Client: The target is a bacterial glutaredoxin family protein.

Target sequence: MKMKPKARVVLYSKPGCHLCEEMKEEMNRAGCSDLYELEEINIEDDSDLFARYRYEIPVLSINGVEAFRHHLRADEFRNYVTGLVKP

Starting minibinder sequence: GLLSKKERKRREAERVIKEILREVVGDRDIAEALRNDPSLKEELVRKFKERFRGYSEDEIDYFLQALLSLISDGKVPSEIIRRVGEAIEAQ

Modelled complex:
């Protein structure tokens, strides 16, 4: 079974989250936005998500698996995503 | 005085953070202690909210997120205290 050409990336965040903005900046710096689709989830919209993630955000899941928490480096993110979508 | 207002704010924040860490984990390795006893994280959050009560809820969330990130990264106590104190000073 071949990997799909785009990874599914979910970012748990909220408005005003400093570390969340920093993580998004690193993701942009990675230069691989054509290899994934991003869904940003505001944890304030769901009380279970808020209780779980309030002090842990940003949390990044890729293809249903938590891949990064608190921060990431652009090169690590690019390598992770590329490994999922390219043979 | 001898120190700027911002520097006094930072030093006070550092003193308070140091006291909180000592009260919650004592001399134990912070990251290991929190892994072995999840209730310590709840106590850490509670004490932090109490001691920094004059800040907004969003500000306290940010400070705690920064604190927990540095602990998760395995930073030594002096670096954790300094960097969170800087975050508090900047607010």
């Amino acid at each position: 079974m071949k990997m799909k050409p785009k990874a599914r990336v979910v970012l748990y965040s909220k408005p005003g989250c400093h570390l969340c903005e920093e993580m998004k900046e690193e993701m942009n710096r990675a230069g691989c936005s054509d290899l994934y689709e991003l869904e940003e989830i505001n944890i304030e919209d769901d009380s279970d998500l808020f209780a779980r993630y309030r002090y842990e955000i940003p949390v990044l899941s890729i293809n249903g698996v938590e891949a990064f928490r608190h921060h990431l480096r652009a090169d690590e993110f690019r390598n992770y995503v590329t490994g999922l979508v390219k043979p | 005085g001898l120190l700027s207002k911002k520097e006094r704010k930072r030093r006070e924040a550092e003193r308070v953070i140091k006291e909180i860490l000592r009260e919650v984990v004592g001399d134990r390795d912070i990251a290991e202690a929190l892994r072995n006893d999840p209730s310590l994280k709840e106590e850490l959050v509670r004490k932090f909210k109490e001691r920094f009560r004059g800040y907004s809820e969003d500000e306290i969330d940010y400070f705690l997120q920064a604190l927990l990130s540095l602990i998760s990264d395995g930073k030594v106590p002096s670096e954790i205290i300094r960097r969170v104190g800087e975050a508090i000073e900047a607010q």

Consultant: All structures and binding outcomes here are computed predictions, with no measurements behind them.

Client: The first variant changes I to V at position 88, in the binder's helix 5. What happens?

Consultant: Predicted binding is essentially unchanged. Neither side chain keeps up a contact with the target, so trimming a carbon here seems to matter little. The starting design remains the running best.

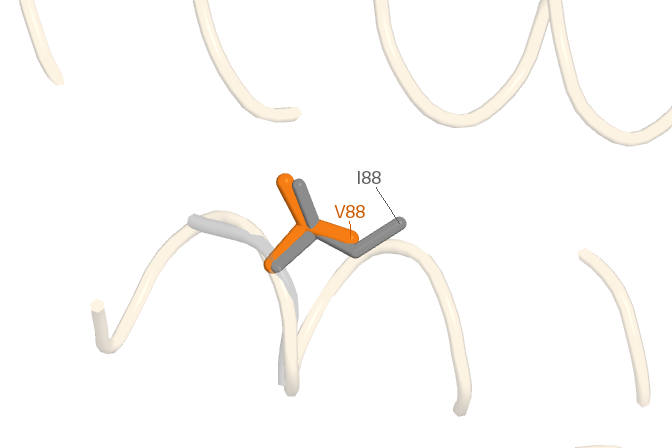
I to V at position 88, with no target residue near enough to draw; close-ups show old side chains in gray, new ones in orange and target residues in blue. Only one of the repeated predictions is pictured each time, with dashes for its possible hydrogen bonds; only those that persist from model to model count as bonds in the text.

Client: What about K to M at position 49, in helix 3, with S to L at position 72, in helix 4?

Consultant: Predicted affinity falls sharply. The binder's K49 donates a hydrogen bond to target Y55, though it lies near the similarly charged R54, and its S72 grazes target H70. Methionine cannot donate that bond, and leucine may crowd the histidine. The variant has no reliable placement on the target, however, and either edit could be responsible.

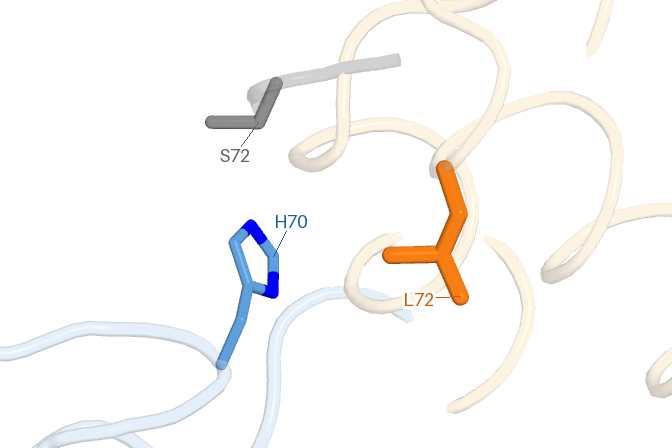
S to L at position 72, overlaid on the earlier design's pose, beside target H70.

Client: And Y to L at the binder's loop position 55, with Q to D at position 65, in helix 4?

Consultant: The calculation strongly disfavors the pair. The binder's own Y55 has no lasting target contact, but its Q65 hydrogen-bonds to the backbone of target R54 and rests against target Y55. Aspartate is shorter and lacks glutamine's donor group, which makes it the likelier cause, although the new contacts are too uncertain to read.

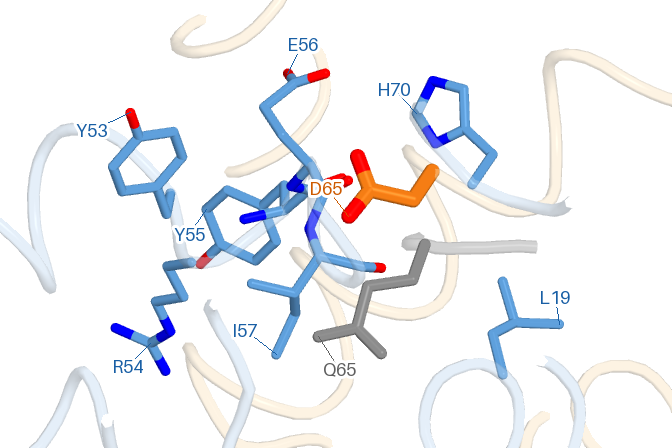
Q to D at position 65, overlaid on the earlier pose, near target R54, Y55 and E56.

Client: How does A to L at position 66, in helix 4, fare?

Consultant: Predicted binding is improved, and this variant becomes the running best. Alanine only brushes L19, on a target helix, and leucine does the same. A larger nonpolar side chain may shield that spot from water better, but the contacts do not explain the gain.

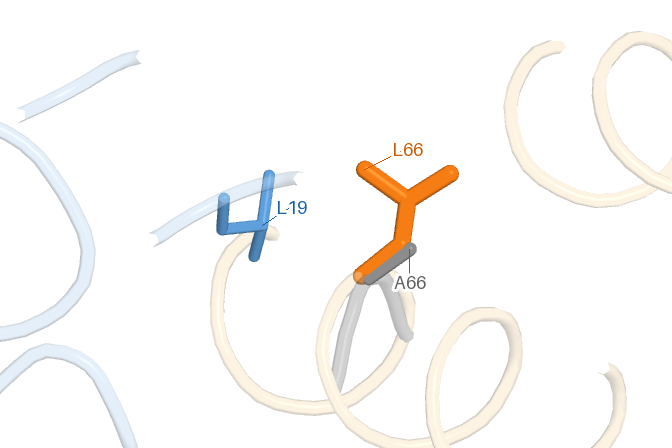
A to L at position 66, beside target L19.

Client: With that leucine kept, what comes of L to F at position 64 and S to R at position 72, both in helix 4?

Consultant: This variant is predicted to bind far worse. In the running best, L64 sits against target Y55 and S72 just reaches target H70, whereas the variant finds no convincing fit. Both replacements are bulkier, so crowding is plausible at either site.

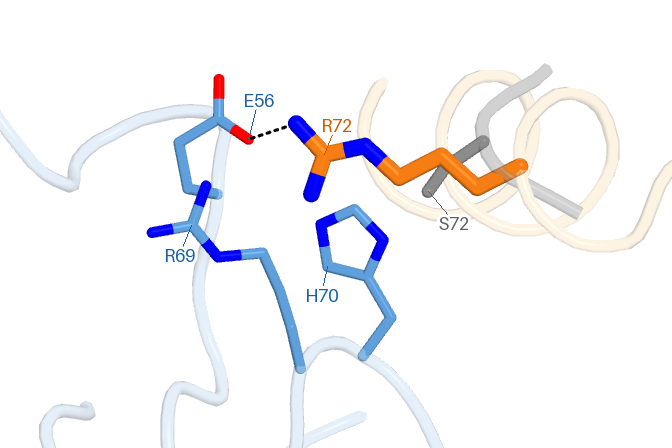
S to R at position 72, with target E56, R69 and H70.

Client: What does D to N at position 58, in helix 4, do?

Consultant: Predicted affinity holds about level, and the edit is not carried forward. The salt bridge to target K14 becomes a hydrogen bond to the same lysine. A neutral polar partner of similar size apparently serves about as well as a charged one.

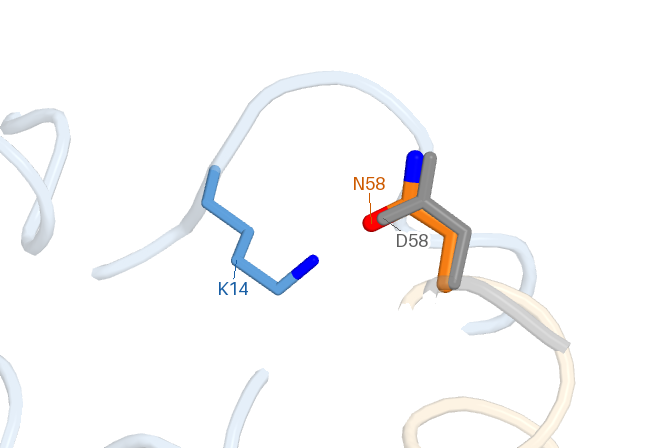
D to N at position 58, beside target K14.

Client: Suppose helix 4 takes L to I at position 64 and Q to K at position 65?

Consultant: Together they are predicted to destabilize the complex severely. The original residues both lean on target Y55, with the glutamine also bonding to the target backbone, and the variant cannot be placed with confidence. Isoleucine branches closer to the helix, and lysine brings positive charge near target R54, so either could spoil the fit.

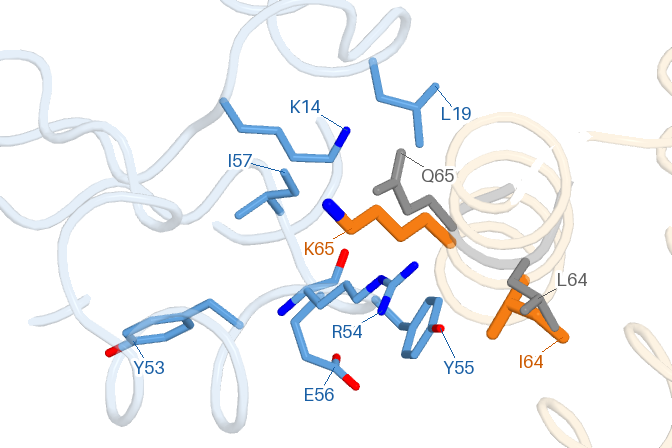
L to I at position 64 and Q to K at position 65, overlaid on the earlier pose, near target R54 and Y55.

Client: What about L to V at position 70, also in helix 4?

Consultant: Predicted affinity rises, and the valine joins L66 in the running best. Neither the old nor the new side chain steadily touches the target, so contacts offer no explanation. An effect on how helix 4 sits within the binder is possible.

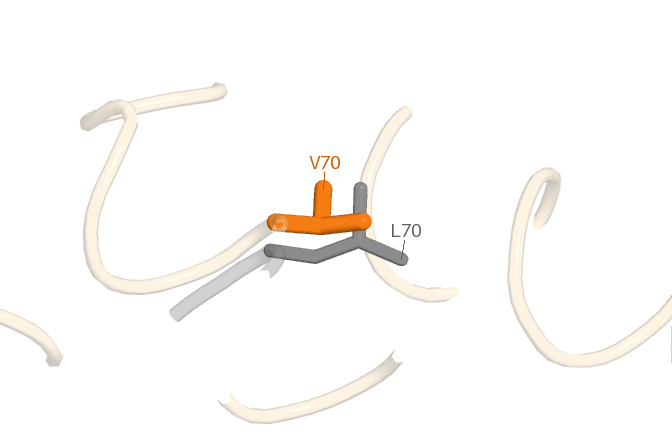
L to V at position 70, with no target residue near enough to draw.

Client: In the same helix, how do Y to R at position 62 and Q to E at position 65 turn out?

Consultant: Predicted binding is greatly reduced, with no dependable bound arrangement. The binder gives up the ring that lies against target H18, along with the amide that bonds to the backbone of target R54. Glutamate has nearly glutamine's shape but cannot ordinarily donate a hydrogen bond. Either loss could matter.

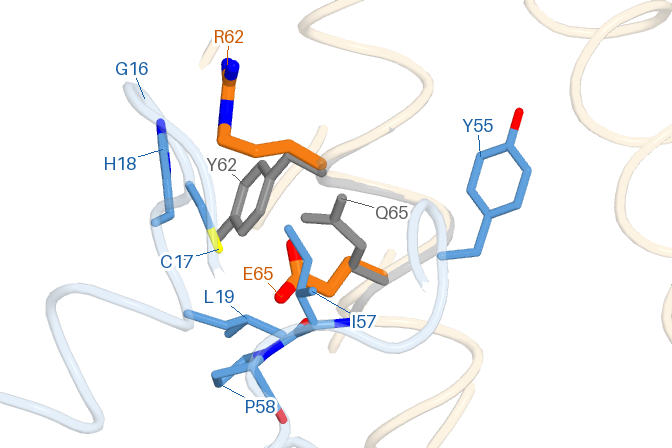
Y to R at position 62 and Q to E at position 65, overlaid on the earlier pose, near target H18, L19 and Y55.

Client: And D to Q at position 61, in helix 4, with Q to F at position 65?

Consultant: The variant is heavily disfavored by the calculation. In the running best, D61 lies along target R54 and forms a salt bridge with it. Glutamine removes that charge, while phenylalanine has no polar group to offer the target backbone. The variant's position is uncertain, and the two effects cannot be separated.

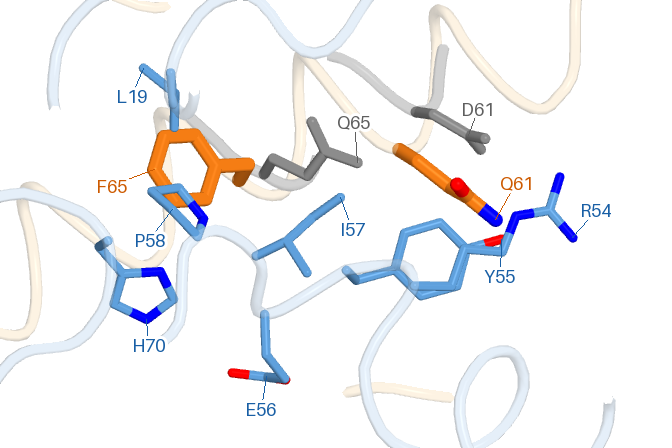
D to Q at position 61 and Q to F at position 65, overlaid on the earlier pose, near target R54 and Y55.

Client: What follows from Y to T at position 62 alone?

Consultant: It is predicted to bind worse. Where tyrosine presses against target H18, threonine only skims G16 and H18. The small side chain probably cannot cover the histidine as a broad ring does.

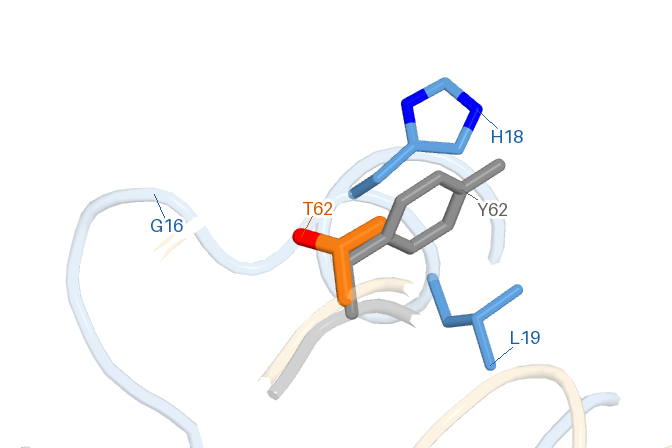
Y to T at position 62, with target G16, H18 and L19.

Client: And Y to A at position 62?

Consultant: Predicted affinity falls here too, so the tyrosine stays. Alanine keeps no regular contact with H18 or any other target residue. Taken with threonine, this suggests that the position needs size and reach.

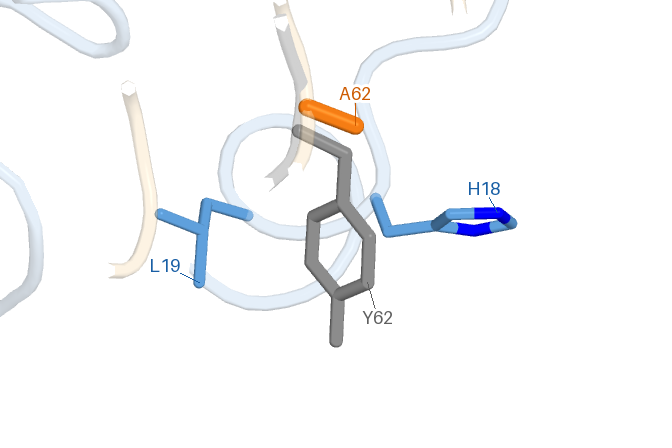
Y to A at position 62, with target H18 and L19.

Client: What happens with Q to D at position 65 and L to Y at position 66?

Consultant: There is a large drop in predicted affinity, and no trustworthy model of the complex emerges. Aspartate presumably forfeits the bond to the backbone of target R54, while tyrosine adds bulk where leucine lightly meets target L19. The earlier aspartate variant fares similarly, but neither isolates that edit.

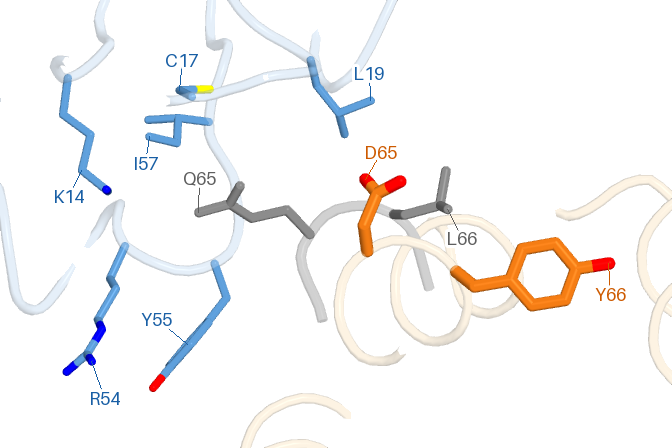
Q to D at position 65 and L to Y at position 66, overlaid on the earlier pose, near target L19, R54 and Y55.

Client: How about K to P at position 49, in helix 3, with L to F at position 68, in helix 4?

Consultant: The pair is predicted to stabilize the complex, and both edits enter the running best. Proline has no steady contact, so the hydrogen bond to target Y55 goes, as does the positive charge near target R54. Phenylalanine rests on target Y55 as leucine did, perhaps more fully, ring against ring. Less repulsion or better packing could each help, and this variant alone cannot distinguish them.

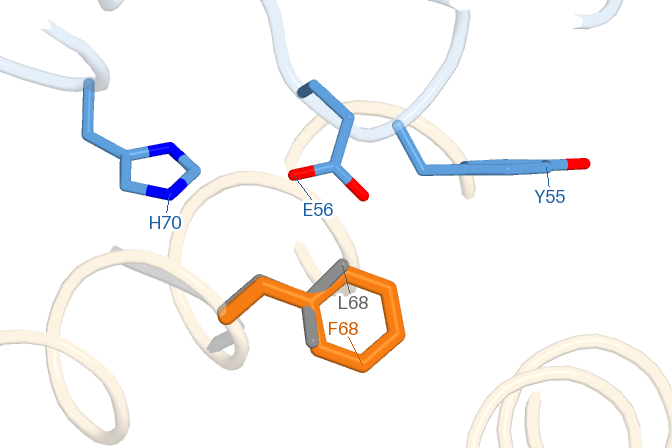
L to F at position 68, with target Y55, E56 and H70.

Client: From there, what about D to N at position 58 with V to S at position 76, in a binder loop?

Consultant: The calculation shows no real preference, so neither edit is kept. A hydrogen bond again replaces the salt bridge to target K14, and position 76 has no persistent target contact as either valine or serine.

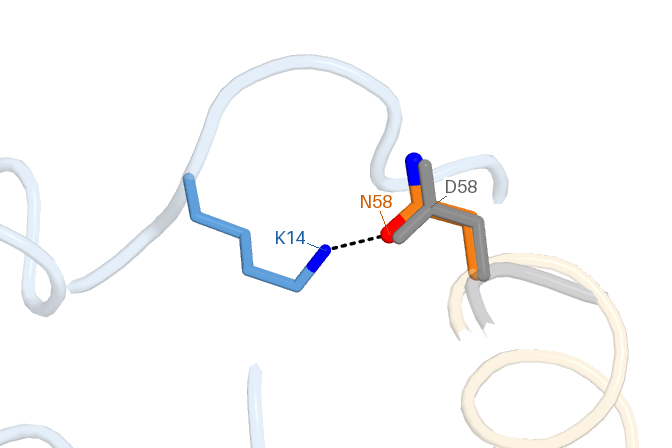
D to N at position 58 in the paired variant, beside target K14.

Client: And D to N at position 58 by itself, on this running best?

Consultant: Predicted binding is about the same, and aspartate stays. Asparagine makes the same hydrogen bond to target K14, supporting the idea that a full negative charge is optional here.

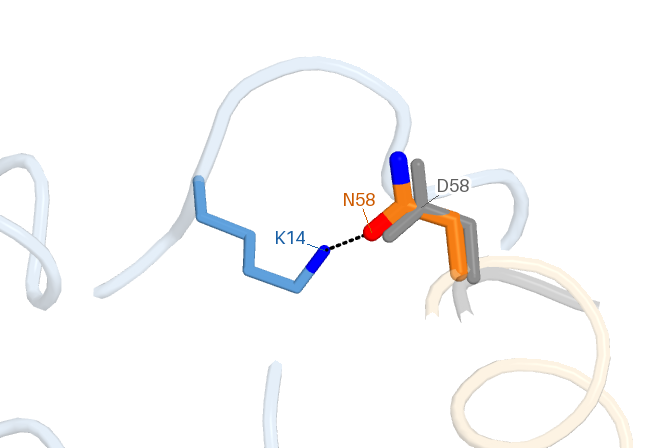
D to N at position 58 as a single edit, with target K14.

Client: What does F to L at position 68 do, with the proline left in place?

Consultant: Predicted affinity falls steeply. Leucine still meets target Y55, but farther along the helix the binder's D73 no longer nestles against target H71. The larger ring may seat the helix in a way that supports that contact. This variant isolates phenylalanine as important when P49 is present, and it gives no sign that the proline helps by itself.

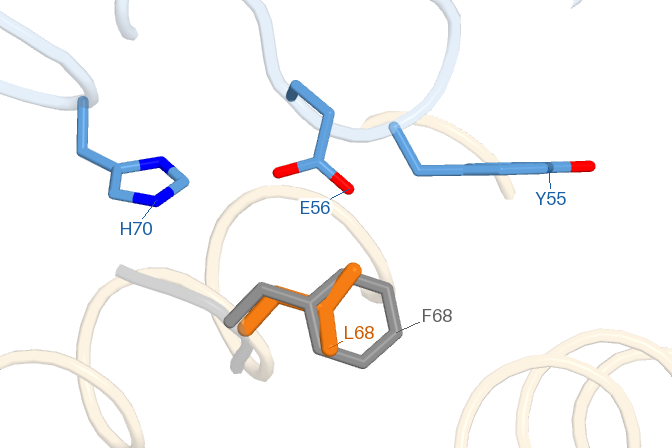
F to L at position 68, with target Y55, E56 and H70.

Client: What about L to H at position 64 together with F to L at position 68?

Consultant: That variant is predicted to bind much worse. Both original side chains lie against target Y55, and after the edits the binder has no credible placement. Polar histidine may suit this patch poorly, but losing the phenylalanine is already very costly, so the histidine's share is unknown.

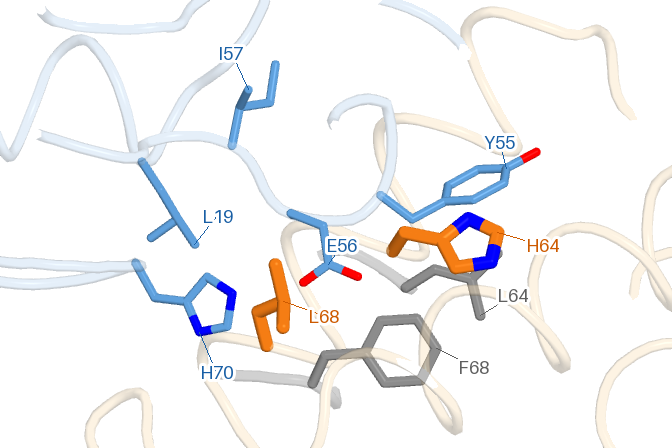
L to H at position 64 and F to L at position 68, near target Y55, E56 and H70.

Client: And Q to W at position 65 alone?

Consultant: Predicted binding is drastically reduced, leaving no clear bound position. This single edit shows how sensitive the site is. Tryptophan is probably too large to fit beside target Y55 while reproducing glutamine's bond to the backbone of target R54.

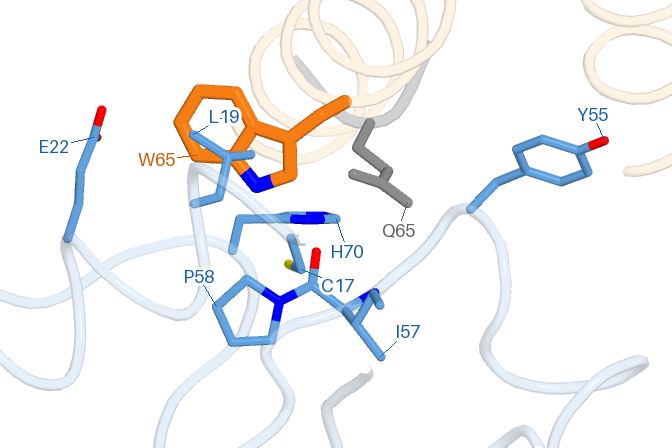
Q to W at position 65, overlaid on the earlier pose, near target L19, Y55 and I57.

Client: Which design is best overall?

Consultant: It carries A to L at position 66, L to V at position 70, K to P at position 49 and L to F at position 68. It is predicted to bind far better than the start, and its interface is modelled with confidence.

Final sequence: GLLSKKERKRREAERVIKEILREVVGDRDIAEALRNDPSLKEELVRKFPERFRGYSEDEIDYFLQLLFSVISDGKVPSEIIRRVGEAIEAQ

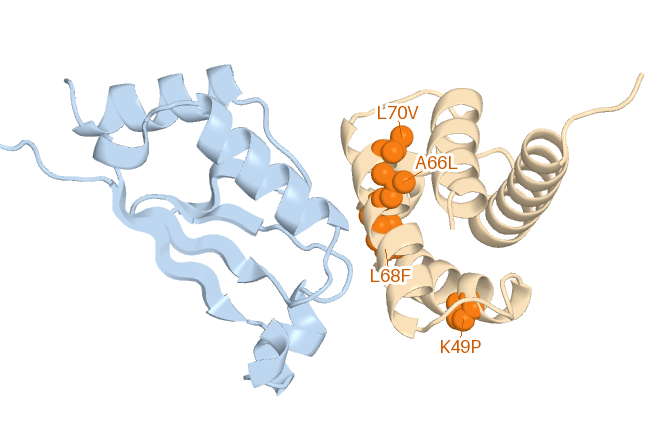
The whole final complex, with the target pale blue, the binder pale orange and side chains that differ from the start as orange spheres.

Client: So what does this target want from a binder?

Consultant: The predictions favor a nonpolar cradle for the target's loop residue Y55, built from binder V45, L64 and F68, with phenylalanine preferred to leucine at 68, at least alongside P49. They favor glutamine at 65 to bond to the backbone of target R54, and a large side chain such as tyrosine at 62, which covers target H18 and L19 in the final design.

Around that center, the model pairs binder E57 and D61 with target R54, binder K41 with target E56, and binder D58 with target K14, where asparagine does about as well. Binder S69 meets target H70, and binder D73 hydrogen-bonds to target H71. Leucine at 66 and valine at 70 are also favored, for reasons the contacts leave open.

The predictions argue against replacing the binder's Q65 or shrinking its Y62 or F68. They also suggest caution about changing L64 or D61, or enlarging S72, although that evidence comes only from paired edits.